User: I'm looking at a 68-residue minibinder against a C-type lysozyme inhibitor domain-containing protein from Hyphomonadaceae. Here are the two chains.
Target: MFKKSLTCSIIIAGAFAVTGSPANAQSLNETVSYIQGRCVNSTVLRNYSTGSRPVTALSFNVQNGIMSWRYSNGSWTTTVTVPLSDVSSITHSGTEITIRSNSRSVGLDLSDDSVGAAYDTEGFMYCPNADRIVRALEHLVSLEGDDPFAN
Starting binder: MIKLEDIIEALKKLSPEEREKLAEEIVEELKKAGFPEPSLDKEKKKLYFIDRGDKVVIQLGEDFSVTY

Predicted structure:
Amino acid sequence: MFKKSLTCSIIIAGAFAVTGSPANAQSLNETVSYIQGRCVNSTVLRNYSTGSRPVTALSFNVQNGIMSWRYSNGSWTTTVTVPLSDVSSITHSGTEITIRSNSRSVGLDLSDDSVGAAYDTEGFMYCPNADRIVRALEHLVSLEGDDPFAN
Amino acid sequence: MIKLEDIIEALKKLSPEEREKLAEEIVEELKKAGFPEPSLDKEKKKLYFIDRGDKVVIQLGEDFSVTY
């Protein structure tokens, strides 16, 4: 009596009937990677009230509709967070990008010396080629607006 | 109007005790001017406020310093 050979065929049906916006997820990752590639580890001058100082971008990411970046001015590392759904405008002057929100939703947190984040209606990002970065950021905002689960 | 340089210079000239009293006034002036979330932590002797999208921390004690 011969033992039957069992051939195991695994058919993986990755059917996601309703997964929201798969094209938006791919476009989101591409846009984030573009900003990271041009901004992270770049150093530009920032004008403080006390004079110009170099600032270096350390990271940029987007999670759960909240974009964040970190930068260092040599004294502190600042973490800035912005809910994409609350952005009202994005402009730039030179390498300084101004992100404005409809409410005090922009979080500002310093490493190692805070009672928590402070919140404002605006925040700043610093990157070379800021005009292109503004367009990429505007694209992130538009992707959040197209998310059927966010609207 | 309210500039970080002016705040720093005014505080630097004072003793630590005088700094804490002036910092109370600075917090109220920042609130009147519409600055977000100025605060004074009397226990840590630190004045906090936001200046053009940065959190500013001023140590008022004998180790006077400014971080931004």
How does the starting design sit?

Expert: Mostly through its strands and the loops beside them. The binder's Asp54 forms a salt bridge with the target's Arg46, its Lys46 does the same with Asp113, and its Arg52 pairs with Glu96. Ile50 lies against the target's Leu108, Ala118 and Asp120, Lys55 against Leu110, and Thr67 against Trp76. Tyr68 reaches Tyr48, Thr50 and Arg53. Helix 1 adds little beyond Glu5 touching Thr50. All of this, poses and rankings alike, is computed by a model; nothing has been measured. A substitution joins the parent sequence only if it comes out ahead.

User: The first step is Tyr68→Leu, in the loop at the binder's C-terminal end. What happens?

Expert: It ranks about level with the parent sequence, which stays. Tyr68 stacks against the target's Tyr48, Thr50 and Arg53 and hydrogen-bonds to the last two. Leu68 keeps Tyr48 and Thr50 but has no polar group in its side chain; its backbone bonds to Arg53 and Ser75 instead. Leucine's bulk may be enough to hold the spot.

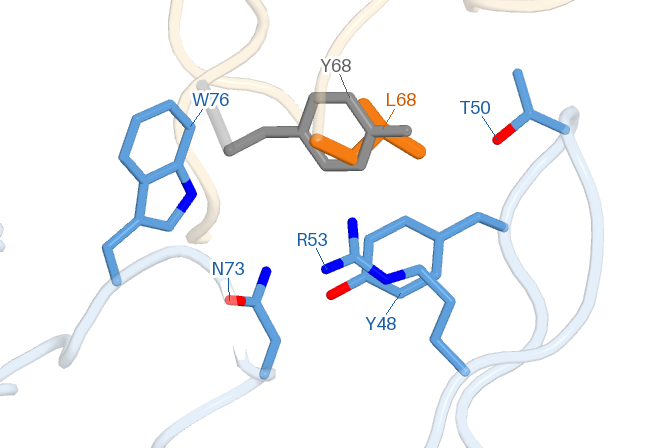
Tyr68→Leu beside the target's Tyr48, Thr50, Arg53, Asn73 and Trp76, with the old side chain gray, the new one orange and the target's residues blue. Each close-up shows one of several predicted models, with close polar atoms joined by dashes; a bond that most other predictions lack is treated as absent in the text.

User: Next, three together in strands 2 and 3: Ile50→Val/Asp54→Asn/Lys55→Gln.

Expert: This one ranks lower, so the parent sequence is unchanged. Before, Ile50 covers the target's Leu108, Ala118 and Asp120, Asp54 pairs with Arg46, and Lys55 lies on Leu110. The new side chains aren't placed reliably, so their contacts can't be read. Two charges vanish, one of them Arg46's partner, which may matter, but the trio can't be untangled.

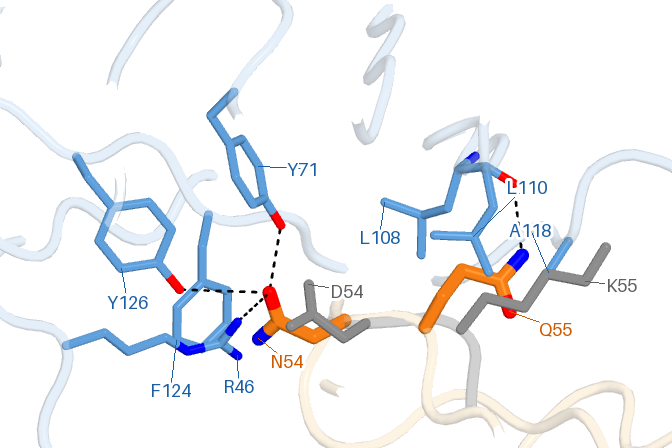
Asp54→Asn and Lys55→Gln near the target's Arg46, Tyr71, Leu108, Leu110, Ala118, Phe124 and Tyr126.

User: Now helix 1, with Leu4→Ala?

Expert: No real change in the prediction, and the parent sequence holds. Leu4 only grazes the target's Ser49 and Thr50, so trimming it to alanine probably costs little there. The position of Ala4 itself is uncertain.

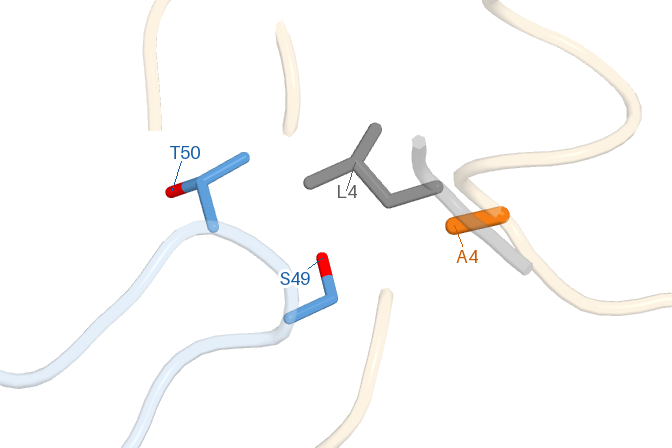
Leu4→Ala near the target's Ser49 and Thr50.

User: And Ile8→Leu, one turn further along that helix?

Expert: Again the two are close to even, and the isoleucine stays. Neither side chain has a lasting contact with the target, and the two are equally greasy and alike in size, so a flat result is unsurprising.

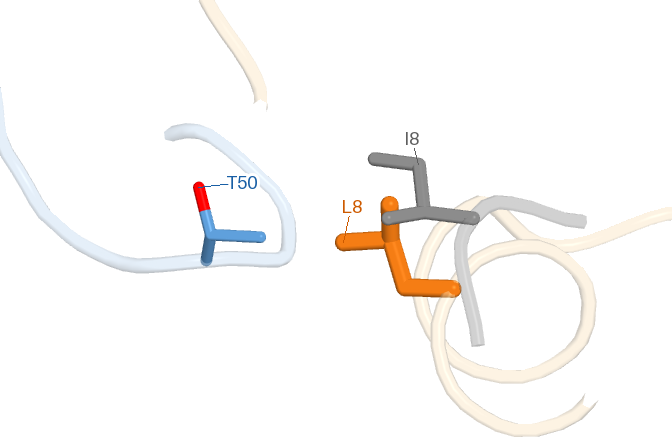
Ile8→Leu, with the target's Thr50 drawn.

User: Then Arg52→Pro, in the loop between strands 2 and 3.

Expert: This comes out ahead in the prediction, and Pro52 enters the parent sequence. That is striking, because Arg52 gives up a salt bridge with the target's Glu96, packing on Phe124 and a backbone hydrogen bond to Arg46. Pro52 itself rests only on Glu122. Around it, though, Gly53's backbone bonds to Asp120, Asp54 reaches Phe124 and Lys55 reaches Leu108, while Glu5, Pro36 and Ile50 each lose a contact. Perhaps proline's rigidity suits this loop; the contacts alone don't settle it.

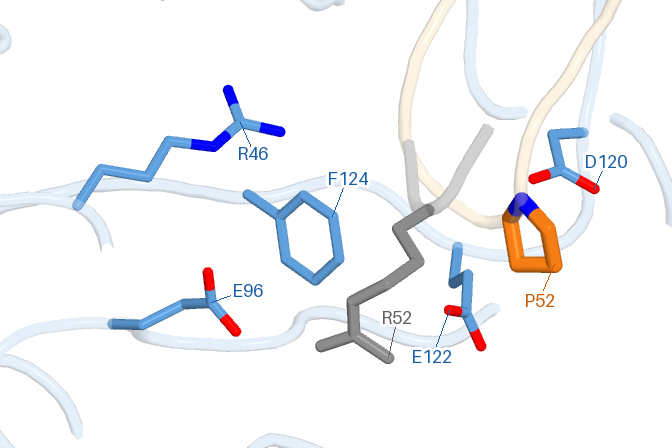
Arg52→Pro near the target's Arg46, Glu96, Asp120, Glu122 and Phe124.

User: On that new parent, Glu5→Asp/Gly53→Glu/Tyr68→His?

Expert: The modelled interaction gets much weaker, and the parent sequence stays. Glu5 merely brushes the target's Ser49, but Gly53 offers its backbone bond to Asp120 and Tyr68 now packs on Arg46 and Tyr48. None of the replacements has a dependable pose. Glu53 would put a negative charge near Asp120, a possible source of repulsion, yet the blame can't be assigned among three changes.

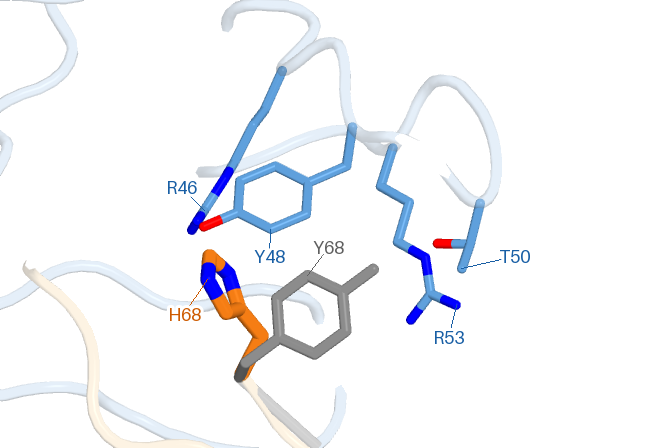
Tyr68→His, laid onto the earlier design's pose, near the target's Arg46, Tyr48, Thr50 and Arg53.

User: What about Tyr68→Ala alone?

Expert: It is predicted to diminish binding sharply, and Tyr68 is kept. The tyrosine lies against the target's Arg46 and Tyr48; alanine is too small to cover much of either, which likely explains the drop. Leucine, a bulkier stand-in, held level at this position, though on the earlier parent.

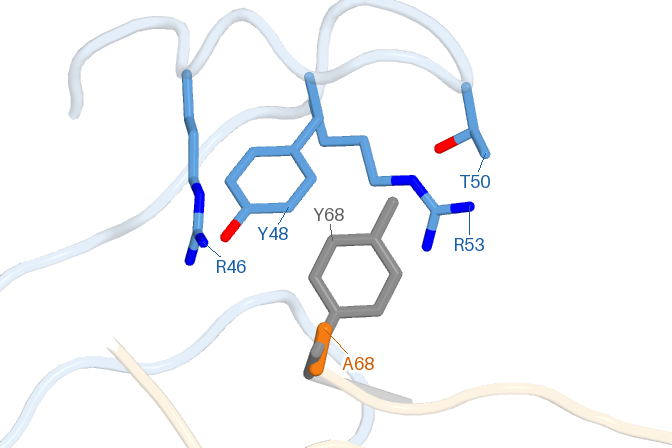
Tyr68→Ala, laid onto the earlier design's pose, near the target's Arg46, Tyr48, Thr50 and Arg53.

User: Another trio: Pro36→Met/Glu37→Asp in a loop, with Lys55→Leu in strand 3.

Expert: The trio ranks higher, and all three substitutions carry forward. Asp37 gains a salt bridge with the target's Arg104, where Glu37 had no steady contact. Leu55 keeps the packing on Leu108, Leu110 and Ala118 but drops the lysine's hydrogen bond to the backbone of Gly116. Met36 just skims Arg104 and Asp120. A greasy side chain on a greasy patch makes sense, as does an acid facing an arginine, but the gain belongs to the set.

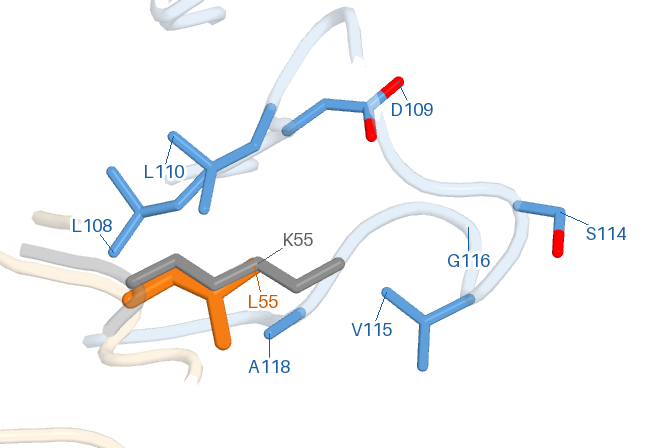
Lys55→Leu near the target's Leu108, Asp109, Leu110, Ser114, Val115, Gly116 and Ala118.

User: Asp54→Met is next, in strand 3.

Expert: It falls far behind in the prediction, so Asp54 remains. The aspartate holds a salt bridge with the target's Arg46 and packs on Phe124. Methionine has no charge to offer that arginine, a likely reason for the loss, though its own placement is unclear.

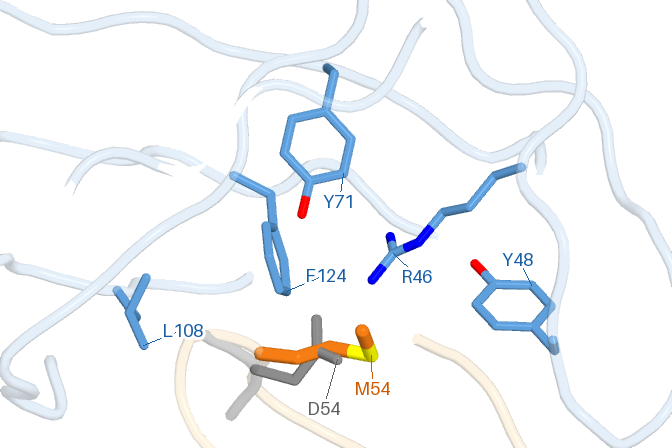
Asp54→Met near the target's Arg46, Tyr48, Tyr71, Leu108 and Phe124.

User: And Tyr48→Ile/Pro52→Lys/Thr67→Ser, spread over two strands and the loop?

Expert: That ranks much worse, and the parent sequence stands. Tyr48 hydrogen-bonds to the target's Asp113 and packs there and on Val115; Pro52 sits on Glu122; Thr67 bonds to and packs on Trp76. Isoleucine can't make the tyrosine's side-chain hydrogen bond, which may contribute. With no trustworthy pose for any of the three, the share of each is unknown.

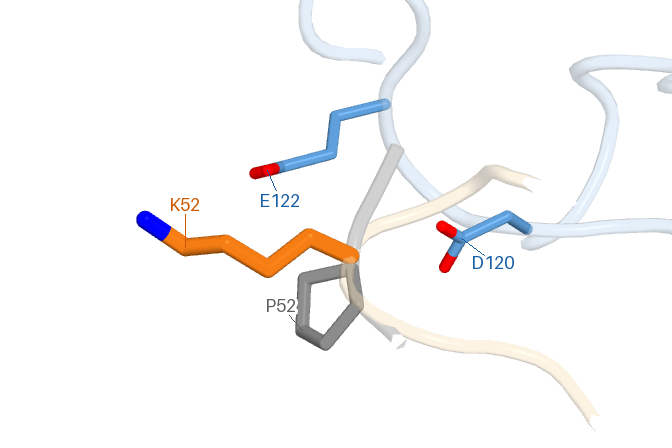
Pro52→Lys, laid onto the earlier design's pose, near the target's Asp120 and Glu122.

User: Leu22→Glu/Asp37→Pro/Leu55→Lys?

Expert: A large drop in predicted binding, so nothing is carried over. Leu22, in helix 2, has no steady target contact. Asp37 pairs with the target's Arg104, which proline cannot do, and Leu55 covers Leu108, Leu110 and Ala118, where lysine brings a charge. Either loss could matter, but the result doesn't separate them, and the new poses are unsure.

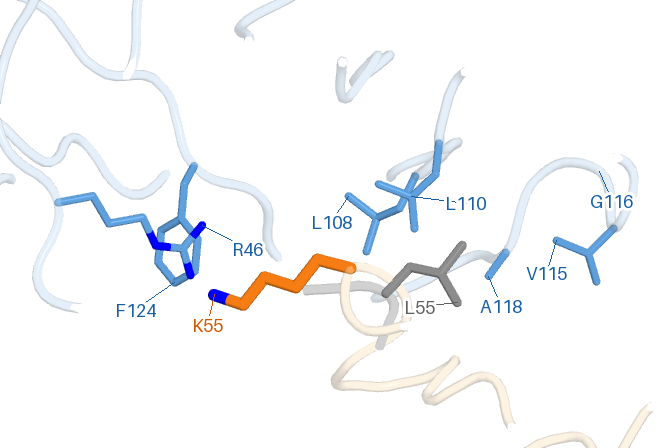
Leu55→Lys, laid onto the earlier design's pose, near the target's Arg46, Leu108, Leu110, Val115, Gly116, Ala118 and Phe124.

User: Leu55→Met keeps that side chain greasy. How does it rank?

Expert: Far lower, and Leu55 stays. Met55 still packs on the target's Leu110 and Ala118 and picks up Val115, but it loses Leu108. Being apolar is evidently not enough here; leucine's shape seems to fit better than the longer, unbranched methionine.

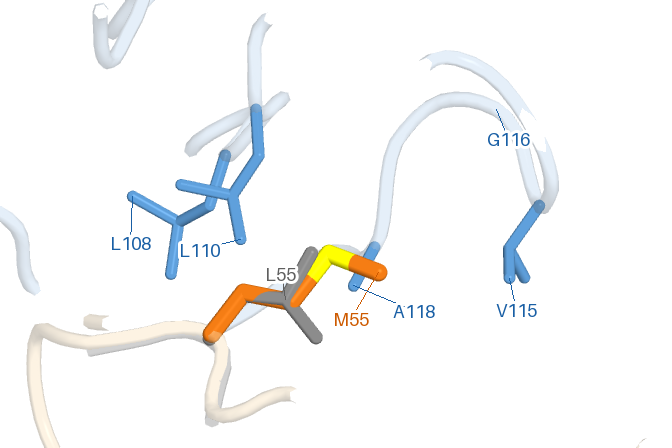
Leu55→Met near the target's Leu108, Leu110, Val115, Gly116 and Ala118.

User: Back to helix 1, with Ile8→Met?

Expert: The prediction barely moves, and the parent sequence is kept. Ile8 just brushes the target's Ser49; Met8 brushes Ser49 and Thr50. With so little contact on either side, there is probably little to win or lose.

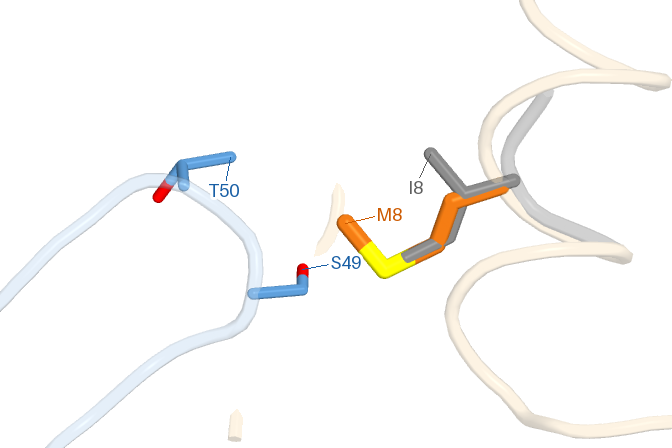
Ile8→Met near the target's Ser49 and Thr50.

User: Asp54→Asn, this time by itself?

Expert: The modelled interaction gets far weaker, and the aspartate remains. Asn54 still packs on the target's Phe124 and hydrogen-bonds to Arg46, but the salt bridge is gone. The two side chains are nearly the same size, so the missing negative charge is the likeliest cause.

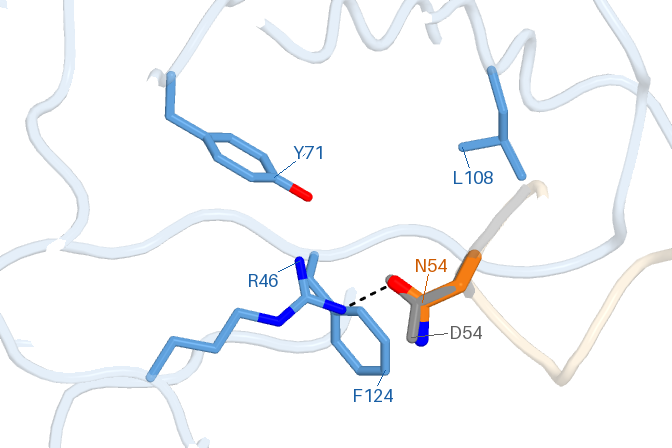
Asp54→Asn near the target's Arg46, Tyr71, Leu108 and Phe124.

User: Leu55→Gln?

Expert: Much worse in the ranking, so Leu55 holds its place. Leucine lies on the target's Leu108, Leu110 and Ala118. Glutamine puts a polar group against that apolar patch, a plausible penalty, although its pose is not well defined.

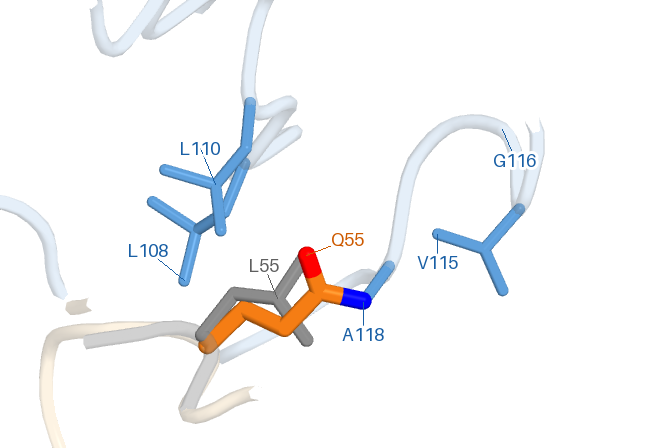
Leu55→Gln, laid onto the earlier design's pose, near the target's Leu108, Leu110, Val115, Gly116 and Ala118.

User: Asp54→Glu keeps the charge. Does that work?

Expert: Not in the prediction: it lands far behind, and Asp54 stays. Glutamate carries the same charge but is longer, and the model doesn't place it with confidence. So charge alone seems insufficient opposite the target's Arg46; the shorter acid appears to suit the space.

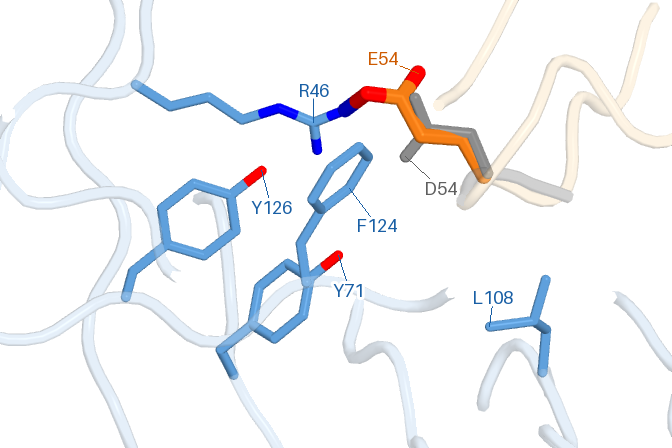
Asp54→Glu near the target's Arg46, Tyr71, Leu108, Phe124 and Tyr126.

User: Thr67→Lys, in strand 4?

Expert: It is predicted to boost binding by a wide margin, and Lys67 joins the parent sequence. Thr67 bonds to and packs on the target's Trp76. Lys67 keeps the packing and adds a salt bridge with Asp113, an attraction between opposite charges that probably drives the gain. Val57 also comes to touch Asp113, while Ile50 lets go of Ala118.

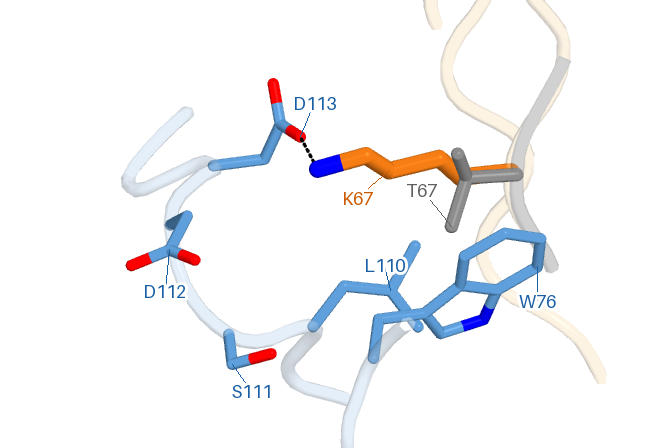
Thr67→Lys near the target's Trp76, Leu110, Ser111, Asp112 and Asp113.

User: With that in place, Pro52→Trp?

Expert: It ranks far worse, and Pro52 is retained. Trp52 only skims the target's Arg46, Glu122 and Phe124. Nearby, Gly53 loses its backbone bond to Asp120, Asp54 its packing on Phe124, and Tyr68 its packing on Arg46. New contacts from Lys44 and Lys46 don't make up for it. The large ring system is probably too bulky for this loop.

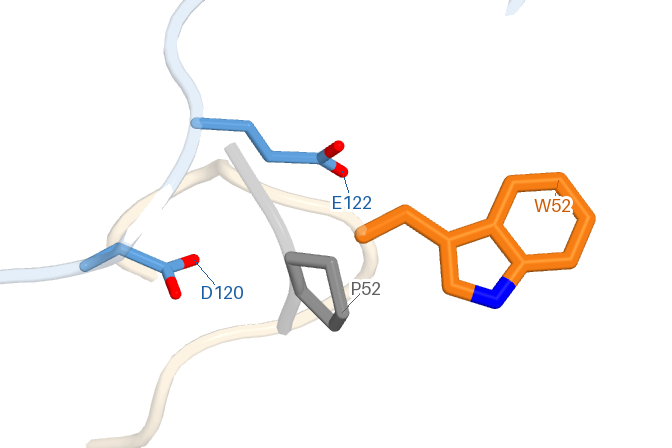
Pro52→Trp near the target's Asp120 and Glu122.

User: And Asp37→Glu?

Expert: This comes out behind, plainly though not drastically, and the parent sequence keeps Asp37. Glu37 still makes the salt bridge with the target's Arg104 and even packs on it, so the contacts don't explain the loss.

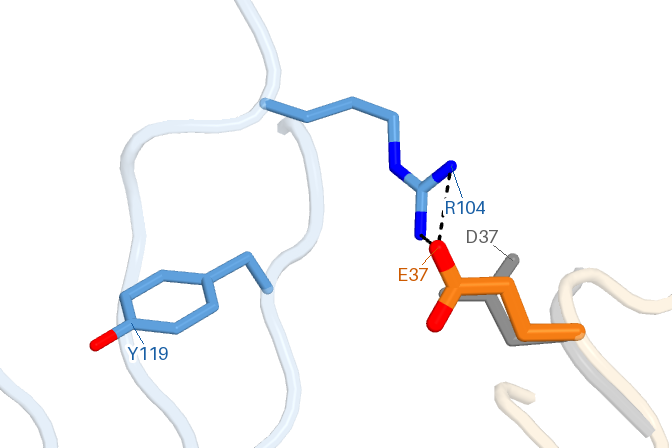
Asp37→Glu near the target's Arg104 and Tyr119.

User: So which design ends up on top?

Expert: The parent sequence that gained Lys67. It carries Pro36→Met, Glu37→Asp, Arg52→Pro, Lys55→Leu and Thr67→Lys, and is predicted to bind far better than the starting design.
Final binder: MIKLEDIIEALKKLSPEEREKLAEEIVEELKKAGFMDPSLDKEKKKLYFIDPGDLVVIQLGEDFSVKY

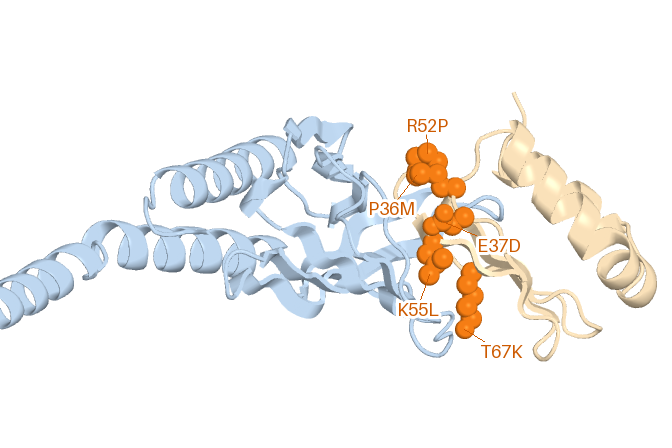
The whole final complex, with the target pale blue, the binder pale orange and the side chains that differ from the start shown as orange spheres.

User: What does this target want from a binder?

Expert: The predictions favor matching each patch closely. Opposite the target's Arg46, position 54 wants aspartate: methionine, asparagine and glutamate each fall far behind. Over Leu108, Leu110 and Ala118, position 55 favors leucine, with methionine and glutamine both much worse; lysine was part of the starting design, so it is workable but apparently not ideal.

Near the target's Asp113, a positive charge looks valuable. Lys67 brings a large predicted gain, and Lys46 pairs with the same residue, though it is never varied. At position 37, aspartate facing Arg104 ranks above glutamate. At 52, a compact proline does better than arginine or tryptophan. Position 68 seems to need bulk: tyrosine and leucine come out even, on the earlier parent, while alanine fails on a later one.

Helix 1 is forgiving at positions 4 and 8, so it offers little leverage. The roles of Met36, Tyr48, Ile50 and Gly53 remain open, since they change only alongside other residues. What to avoid, then, is losing the charge at 54, putting polar or poorly fitting side chains at 55, crowding the loop at 52, and assuming that a similar residue will do the same job.